Engineer: The target is the Hpt protein from Pseudodesulfovibrio.

Target sequence: MKRFQVMIDADLQPILPRYFEIRWEELRQMEEAAGKGDGEMLRTLGHRLKGTGSSYGFRRLTELGAAIEDAGQAVDIKGAAGLIAEVRQYLEHVDIIFGSQD

Starting minibinder sequence: PSRAQETLSRILDLFLLIDEFSREDIEEIRRLLLQYRDELEARGRPESAEEIARVAEDAGGDDTPESVRETLRRLLRTAREAEERQRRRRQ

Backbone model:
Amino acid sequence: MKRFQVMIDADLQPILPRYFEIRWEELRQMEEAAGKGDGEMLRTLGHRLKGTGSSYGFRRLTELGAAIEDAGQAVDIKGAAGLIAEVRQYLEHVDIIFGSQD
Amino acid sequence: PSRAQETLSRILDLFLLIDEFSREDIEEIRRLLLQYRDELEARGRPESAEEIARVAEDAGGDDTPESVRETLRRLLRTAREAEERQRRRRQ
Repeated sequence: MKRFQVMIDADLQPILPRYFEIRWEELRQMEEAAGKGDGEMLRTLGHRLKGTGSSYGFRRLTELGAAIEDAGQAVDIKGAAGLIAEVRQYLEHVDIIFGSQD
Repeated sequence: PSRAQETLSRILDLFLLIDEFSREDIEEIRRLLLQYRDELEARGRPESAEEIARVAEDAGGDDTPESVRETLRRLLRTAREAEERQRRRRQ
């Protein structure tokens, strides 16, 4: 079992449950899109994961989002399915470490 | 939940759903922030409302990840303070 540690600004702590709730729902949508072979939806969801990962400092989600976006654009459904499985692994095993600042 | 809490939740959801902040997205967030300001004023929280007005003014500046995080930080801090004052009033 691989754990992913991420440092997040302590002031952002209250939004993290909702942040991940949304990511879990988007993961479900990605799995559905892959099952339907919907490359355009995979591109859109991948782009969203990339952006929302970048905004809050989740580098691995950003990388996976970019890769899913590319796979969706190429209509590489099998590749996207593998990347989606990696998103699930990340969401199941991420540990948040809160840091102080300013 | 109060009207102010519903408005706050809607603002937070926009921040958490949006991957790239267009000018239209920032304008919607600013509009909701000013609505939240008015709702805080109506609840007798003028200092919190004033801080939200400043957050709304700054939210139109840029859309970098750091700017988004700073806006969220200020918003969450202000909302927490307003909630604490509400709780003390009930006691």

Analyst: All structures and outcomes here are computed predictions, with no experiment to confirm them.

Engineer: The first candidate is Asp19→Pro + Arg69→Phe. The binder's loop residue Asp19 hydrogen-bonds to target His47 and touches Arg48 and Gly51. Arg69, on binder helix 4, meets target Leu12 and hydrogen-bonds to the Ser55 backbone. What happens?

Analyst: Predicted affinity increases greatly, and both mutations are carried forward. Pro19 rests against the same three target residues, although binder positions 19 and 20 lose their hydrogen bonds to His47. Phe69 contacts target Leu12 and Tyr56. Proline may stiffen the loop in a suitable shape, but the two effects cannot be separated here.

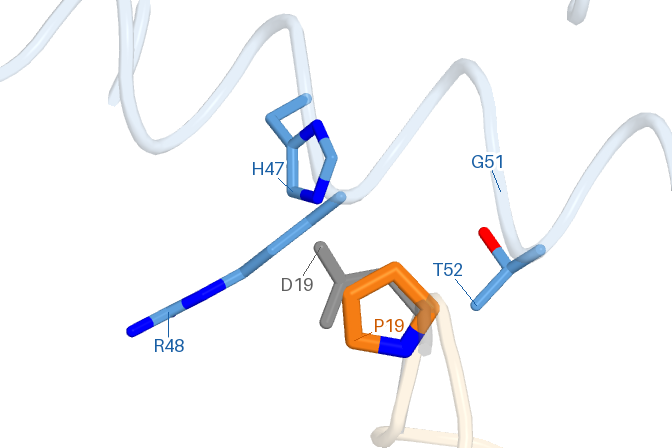
Asp19→Pro beside target His47, Arg48 and Gly51, with the old side chain gray, the new one orange and target residues blue. Dashes in these pictures mark polar contacts in a single prediction; the text follows the consensus of the predictions, so the two can differ.

Engineer: What about Leu17→Met + Leu76→Trp? Leu17, on binder helix 1, touches target Ile22, while Leu76, on helix 4, lies against target Leu12 and Ile15.

Analyst: This pair is predicted to weaken binding sharply. Met17 still reaches Ile22, but Trp76 trades target Leu12 for Pro14. The large ring may fit that hydrophobic patch less well than leucine.

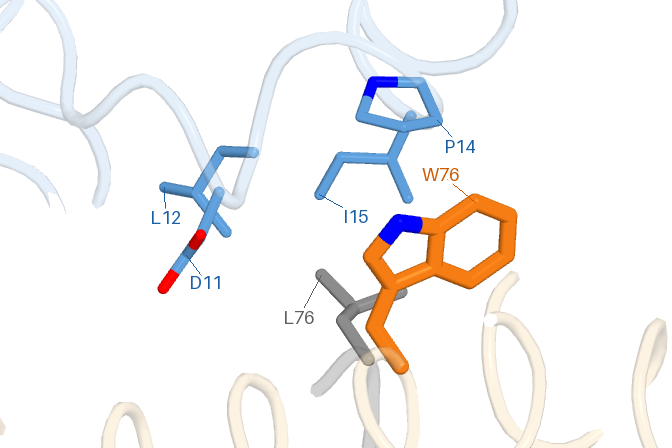
Leu76→Trp with target Leu12, Pro14 and Ile15.

Engineer: Pro19→Trp + Leu76→Val replaces the proline against target His47, Arg48 and Gly51, and the leucine against target Leu12 and Ile15. How does it fare?

Analyst: There is a large decrease in predicted affinity. Trp19 loses target His47, and Val76 exchanges target Leu12 for Pro14. A looser loop, a shorter reach from position 76, or both could be responsible.

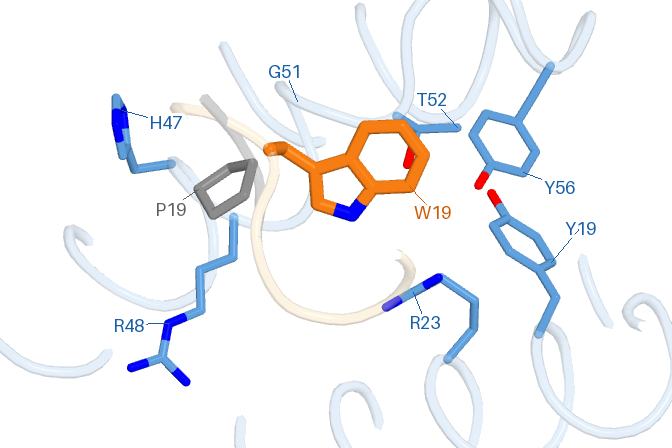
Pro19→Trp near target His47, Arg48, Gly51 and Thr52.

Engineer: And Leu12→Ala + Pro19→Ile? The binder's own Leu12 touches target Ile15, and Pro19 sits on target His47, Arg48 and Gly51.

Analyst: Predicted affinity decreases. Ala12 only grazes Ile15, while Ile19 keeps proline's partners and adds target Thr52. Binder Leu16 loses a backbone hydrogen bond to target Arg23, and binder Leu17 gains one to Arg48. Poorer coverage of Ile15 or a shifted backbone may outweigh the additions.

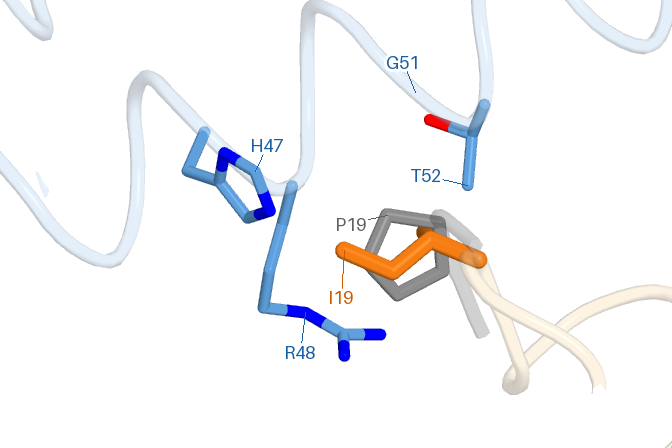
Pro19→Ile alongside target His47, Arg48, Gly51 and Thr52.

Engineer: Next is Leu12→Phe + Phe15→Tyr. Binder Leu12 contacts target Ile15, and Phe15 makes a backbone hydrogen bond to target Tyr56.

Analyst: Predicted affinity is about the same, so neither mutation is kept. Both contacts persist, while binder Phe69 shifts from target Leu12 to Ser55. Phenylalanine presumably covers Ile15 adequately, and a backbone bond need not depend on the side chain.

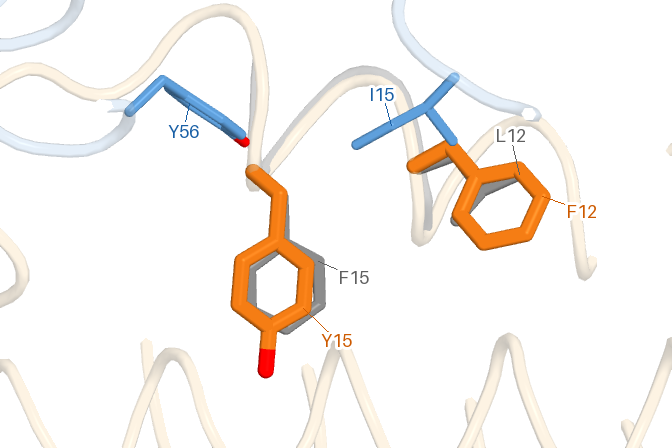
Leu12→Phe + Phe15→Tyr with target Ile15 and Tyr56.

Engineer: What does Asp13→Ser + Leu16→Ala do? On helix 1, Asp13 forms a salt bridge with target Arg18. Leu16 nestles among target Arg18, Tyr19, Ile22 and Tyr56, with its backbone bonded to Arg23.

Analyst: It leaves predicted binding essentially unchanged and is not adopted. Ser13 hydrogen-bonds to Arg18. Ala16 loses Ile22 and Tyr56 but keeps the rest, including the backbone bond, and some helix 4 contacts rearrange. The contacts do not explain why losing so much side chain is tolerated.

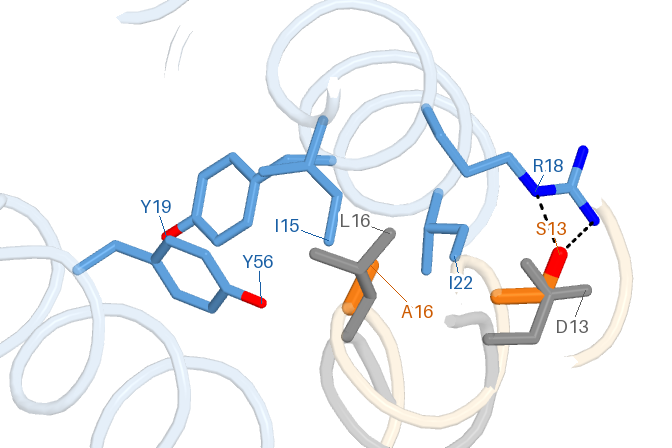
Asp13→Ser + Leu16→Ala near target Arg18, Tyr19, Ile22 and Tyr56.

Engineer: Leu12→Val + Leu16→His changes the binder leucine on target Ile15 and the one among target Arg18, Tyr19, Ile22 and Tyr56. What follows?

Analyst: Predicted affinity decreases steeply. The binder cannot be placed reliably, so there are no new contacts to describe. A polar histidine may be ill suited to the largely hydrophobic surroundings of position 16.

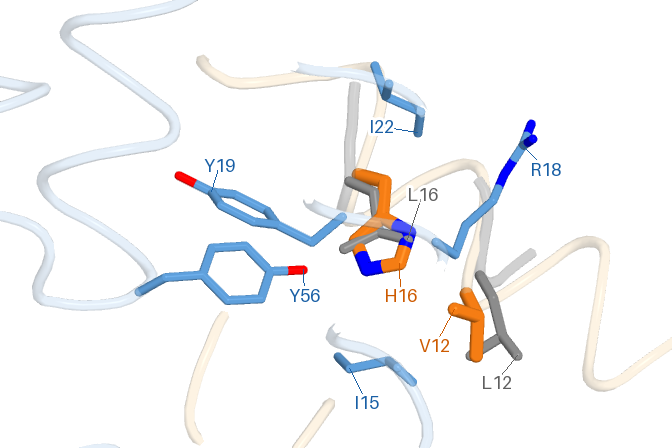
Leu12→Val + Leu16→His with target Ile15, Tyr19, Ile22 and Tyr56.

Engineer: How about Phe69→Arg + Leu72→Ala on helix 4? Phe69 touches target Leu12 and Tyr56, and Leu72 also meets Tyr56.

Analyst: Predicted affinity holds roughly level, and the best design so far stands. Arg69 keeps both partners, plausibly through its long aliphatic stem, while Ala72 only brushes them. Binder Pro65 gains target Ser54, and binder Arg73 still touches target Asp9 but loses their salt bridge. Gains and losses may cancel.

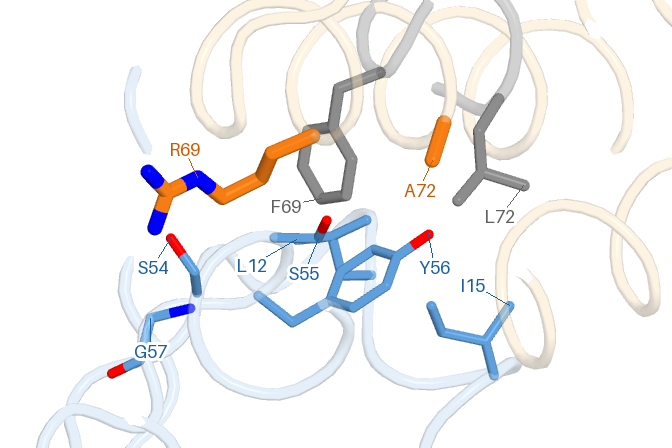
Phe69→Arg + Leu72→Ala beside target Leu12, Ser55 and Tyr56.

Engineer: Consider Asp13→Tyr + Phe69→Tyr. Asp13 pairs with target Arg18, and Phe69 lies on target Leu12 and Tyr56.

Analyst: Binding is predicted to weaken greatly, and no dependable binding arrangement emerges. Since the candidate with Ser13 tolerates losing the charge, bulk at position 13 or the added hydroxyl at 69 seems a likelier cause.

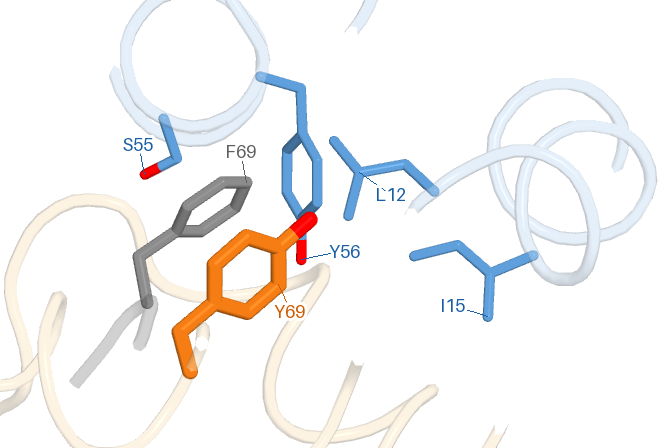
Phe69→Tyr, overlaid on the earlier design's pose, near target Leu12, Ser55 and Tyr56.

Engineer: What of Leu16→Asn + Leu76→Met? Leu16 contacts target Arg18, Tyr19, Ile22 and Tyr56, and Leu76 covers target Leu12 and Ile15.

Analyst: Predicted affinity decreases substantially. Asn16 hydrogen-bonds to Tyr56, and Met76 leaves both of leucine's partners for target Asp11 and Pro14. The new bond may not repay the cost of burying an amide and leaving the hydrophobic patch.

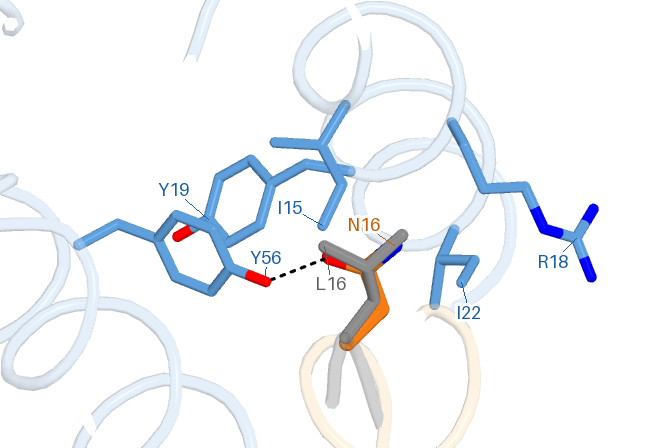
Leu16→Asn among target Ile15, Tyr19, Ile22 and Tyr56.

Engineer: Now take Asp62→Met + Phe69→Arg. Asp62, in a binder loop, has no consistent target partner, while Phe69 touches target Leu12 and Tyr56.

Analyst: The pair is predicted to strengthen binding and becomes part of the best design so far. Arg69 keeps both partners and adds target Ser55, hydrogen-bonding to its backbone. Binder Pro65 and Val68 gain target Ser54 and Tyr56, respectively. Arginine may help by combining packing with a polar tip. Met62 makes no lasting contact, so any contribution from it is probably indirect.

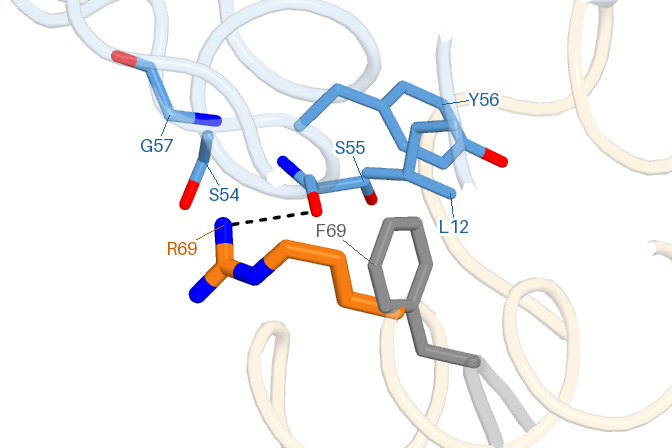
Phe69→Arg with target Leu12, Ser54, Ser55 and Tyr56.

Engineer: On that design, what does Pro19→Thr + Leu76→Lys do? Pro19 meets target His47, Arg48 and Gly51, and Leu76 meets target Leu12 and Ile15.

Analyst: It brings a large decrease in predicted affinity and leaves the binder's placement uncertain. Putting a charge on a hydrophobic patch is a plausible cause, as is losing proline's rigidity.

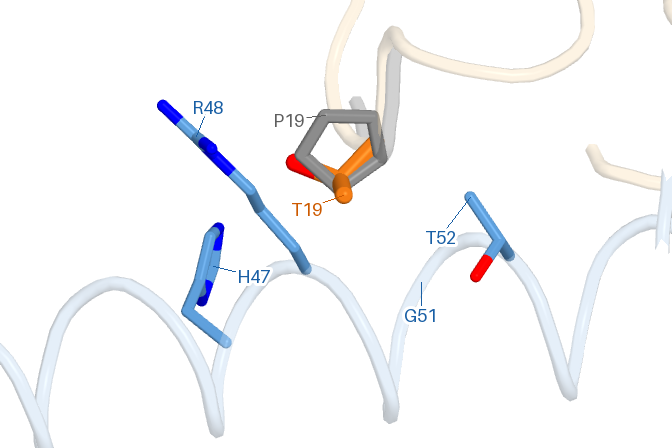
Pro19→Thr near target His47, Arg48 and Gly51.

Engineer: And Leu16→Lys + Leu76→Tyr? Leu16 now touches target Ile15, Arg18, Tyr19, Ile22 and Tyr56, while Leu76 remains on target Leu12 and Ile15.

Analyst: These mutations are predicted to weaken binding severely, with no trustworthy model of the complex. Lys16 would bring positive charge into a hydrophobic site near target Arg18 and Arg23, and Tyr76 may fit poorly too.

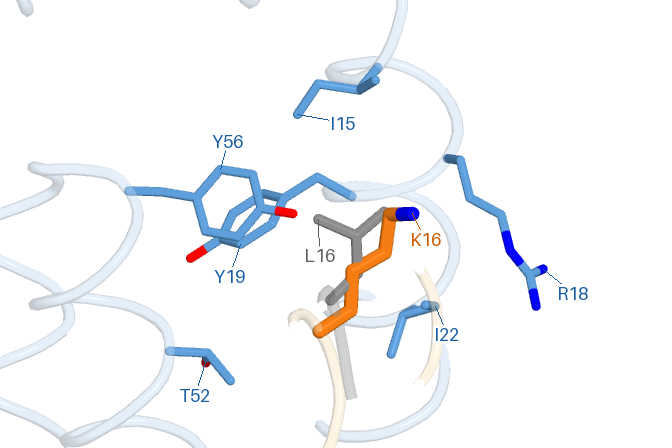
Leu16→Lys beside target Arg18, Tyr19, Ile22 and Tyr56.

Engineer: Pro19→Asp + Leu72→Gln restores the starting residue where proline touches target His47, Arg48 and Gly51, and replaces a leucine on target Leu12 and Tyr56. What is the result?

Analyst: Predicted affinity decreases. Asp19 loses His47, and Gln72 hydrogen-bonds to Tyr56 but gives up target Leu12. Binder Val68 also loses Tyr56. This fits a preference for proline at 19, although the polar glutamine could share the blame.

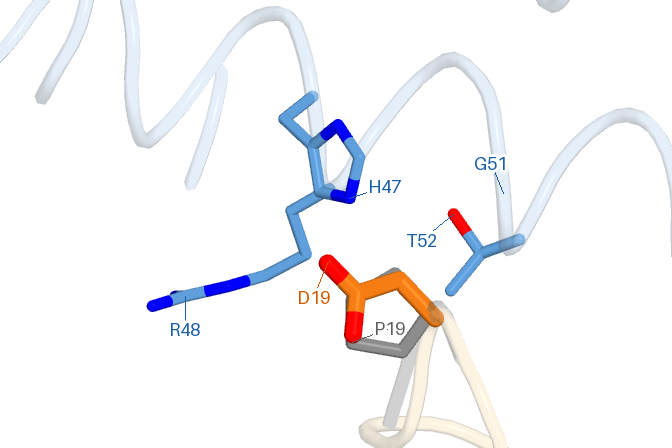
Pro19→Asp with target His47, Arg48 and Gly51.

Engineer: How does Arg69→Lys + Arg80→Pro compare? Arg69 touches target Leu12, Ser55 and Tyr56 and bonds to the Ser55 backbone. Arg80, farther along helix 4, forms a salt bridge with target Asp11.

Analyst: Predicted affinity hardly moves, and neither mutation is retained. Lys69 keeps Leu12 and Tyr56 but loses Ser55, and Pro80 has no regular partner. The lost polar contacts appear dispensable, and even proline, usually disruptive in helices, seems tolerated here.

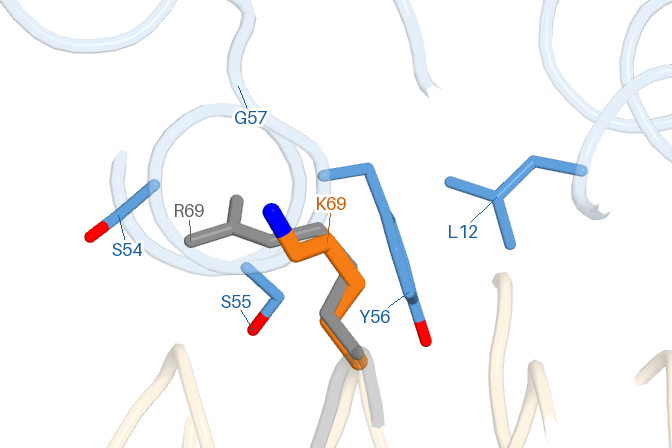
Arg69→Lys alongside target Leu12, Ser55 and Tyr56.

Engineer: Next comes Leu16→Lys + Arg77→His. Leu16 fills the site around target Tyr19, Ile22 and Tyr56, and Arg77, on helix 4, has a salt bridge to target Asp11.

Analyst: Binding is predicted to weaken sharply, and the binder has no reliable position. Both Lys16 candidates behave this way, which points toward the charge at 16, though neither isolates it.

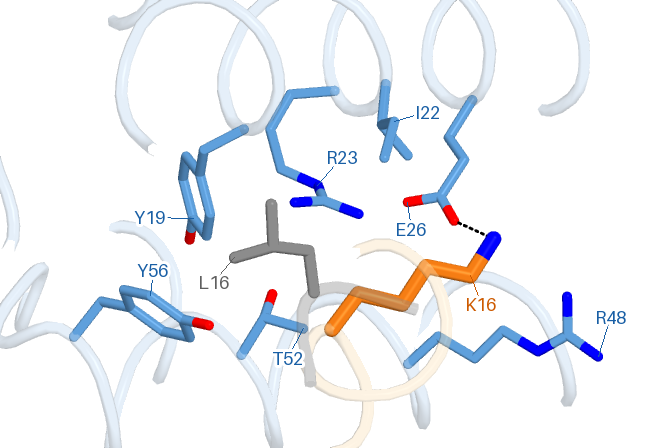
Leu16→Lys near target Tyr19, Ile22, Arg23 and Tyr56.

Engineer: What about Pro65→Tyr + Arg73→Tyr, both on helix 4? Pro65 touches target Ser54, while Arg73 forms a salt bridge with target Asp9 and contacts Asp11.

Analyst: Predicted affinity decreases. Tyr65 spreads over target Gly51, Ser54 and Ser55, and Tyr73 hydrogen-bonds to Asp11. The Asp9 salt bridge disappears, as does binder Val68's contact with target Tyr56. The acidic patch may prefer a positive side chain.

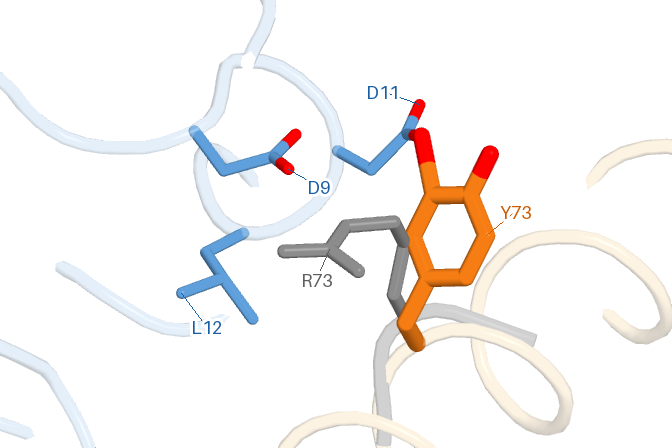
Arg73→Tyr with target Asp9, Asp11 and Leu12.

Engineer: And Leu12→Val + Arg80→Ala? Binder Leu12 lies against target Ile15, and Arg80 pairs with target Asp11.

Analyst: Predicted affinity increases, so both mutations are kept. Val12 still touches Ile15, Ala80 has no persistent contact, and binder Val68 loses target Tyr56. The contacts do not explain the gain. The result does suggest that histidine is the main problem in the Val12 and His16 candidate.

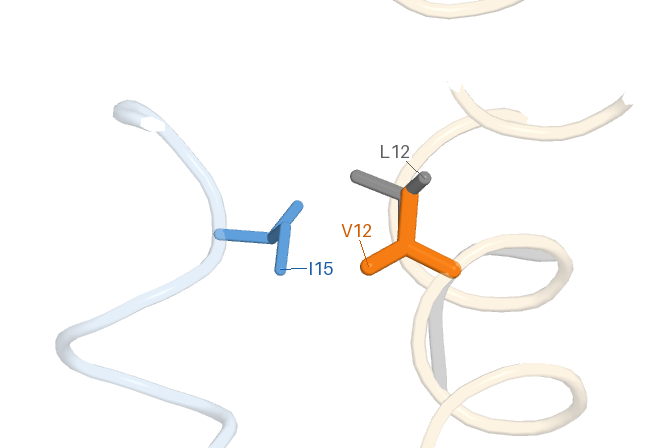
Leu12→Val beside target Ile15.

Engineer: From there, what does Leu72→Ile + Arg77→Asn do? Leu72 touches target Leu12 and Tyr56, and Arg77 forms a salt bridge with target Asp11.

Analyst: Predicted binding stays about the same, and the pair is set aside. Ile72 only skims target Leu12, Ile15 and Tyr56, while Asn77 hydrogen-bonds to Asp11. Binder Arg73 loses target Asp9, but binder Arg69 gains contact with target Ser55 and a bond to the Ser54 backbone, which may compensate.

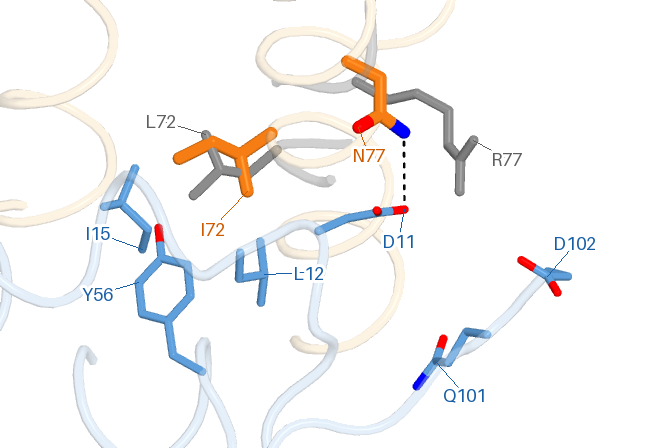
Leu72→Ile + Arg77→Asn with target Asp11, Leu12, Ile15 and Tyr56.

Engineer: Which design is best overall?

Analyst: It carries Leu12→Val + Asp19→Pro + Asp62→Met + Arg80→Ala, with the starting Arg69 restored. Its predicted affinity is far above the start's, and its interface is modelled with confidence.

Its sequence is: PSRAQETLSRIVDLFLLIPEFSREDIEEIRRLLLQYRDELEARGRPESAEEIARVAEDAGGMDTPESVRETLRRLLRTAAEAEERQRRRRQ

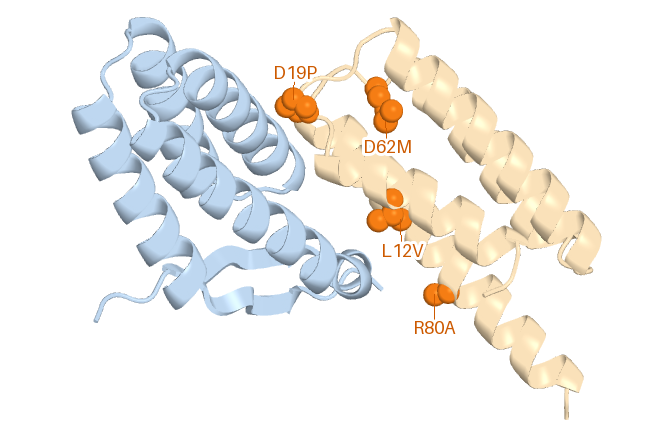
The final complex, with the target pale blue, the binder pale orange and side chains that differ from the start as orange spheres.

Engineer: What does this target want from a binder?

Analyst: The predictions favor a hydrophobic center with polar edges, though paired mutations make each preference an inference. On helix 1, they favor Leu16 among target Ile15, Arg18, Tyr19, Ile22 and Tyr56, with alanine tolerated, and a hydrophobic residue such as valine at 12 against target Ile15. Backbone bonds from binder positions 15 and 16 reach target Tyr56 and Arg23. In the adjoining loop, proline at 19 best suits target His47, Arg48 and Gly51.

On helix 4, they favor Leu76 on target Leu12 and Ile15, a long side chain such as arginine at 69 across target Leu12 and Tyr56, and Arg73 near target Asp9 and Asp11. The salt bridges from binder positions 13, 77 and 80 look optional, and position 72 tolerates other small or aliphatic residues. The changes to avoid are polar or charged residues at 16, loss of Pro19, and replacement of Leu76, where every candidate with a substitute is predicted to bind far more weakly.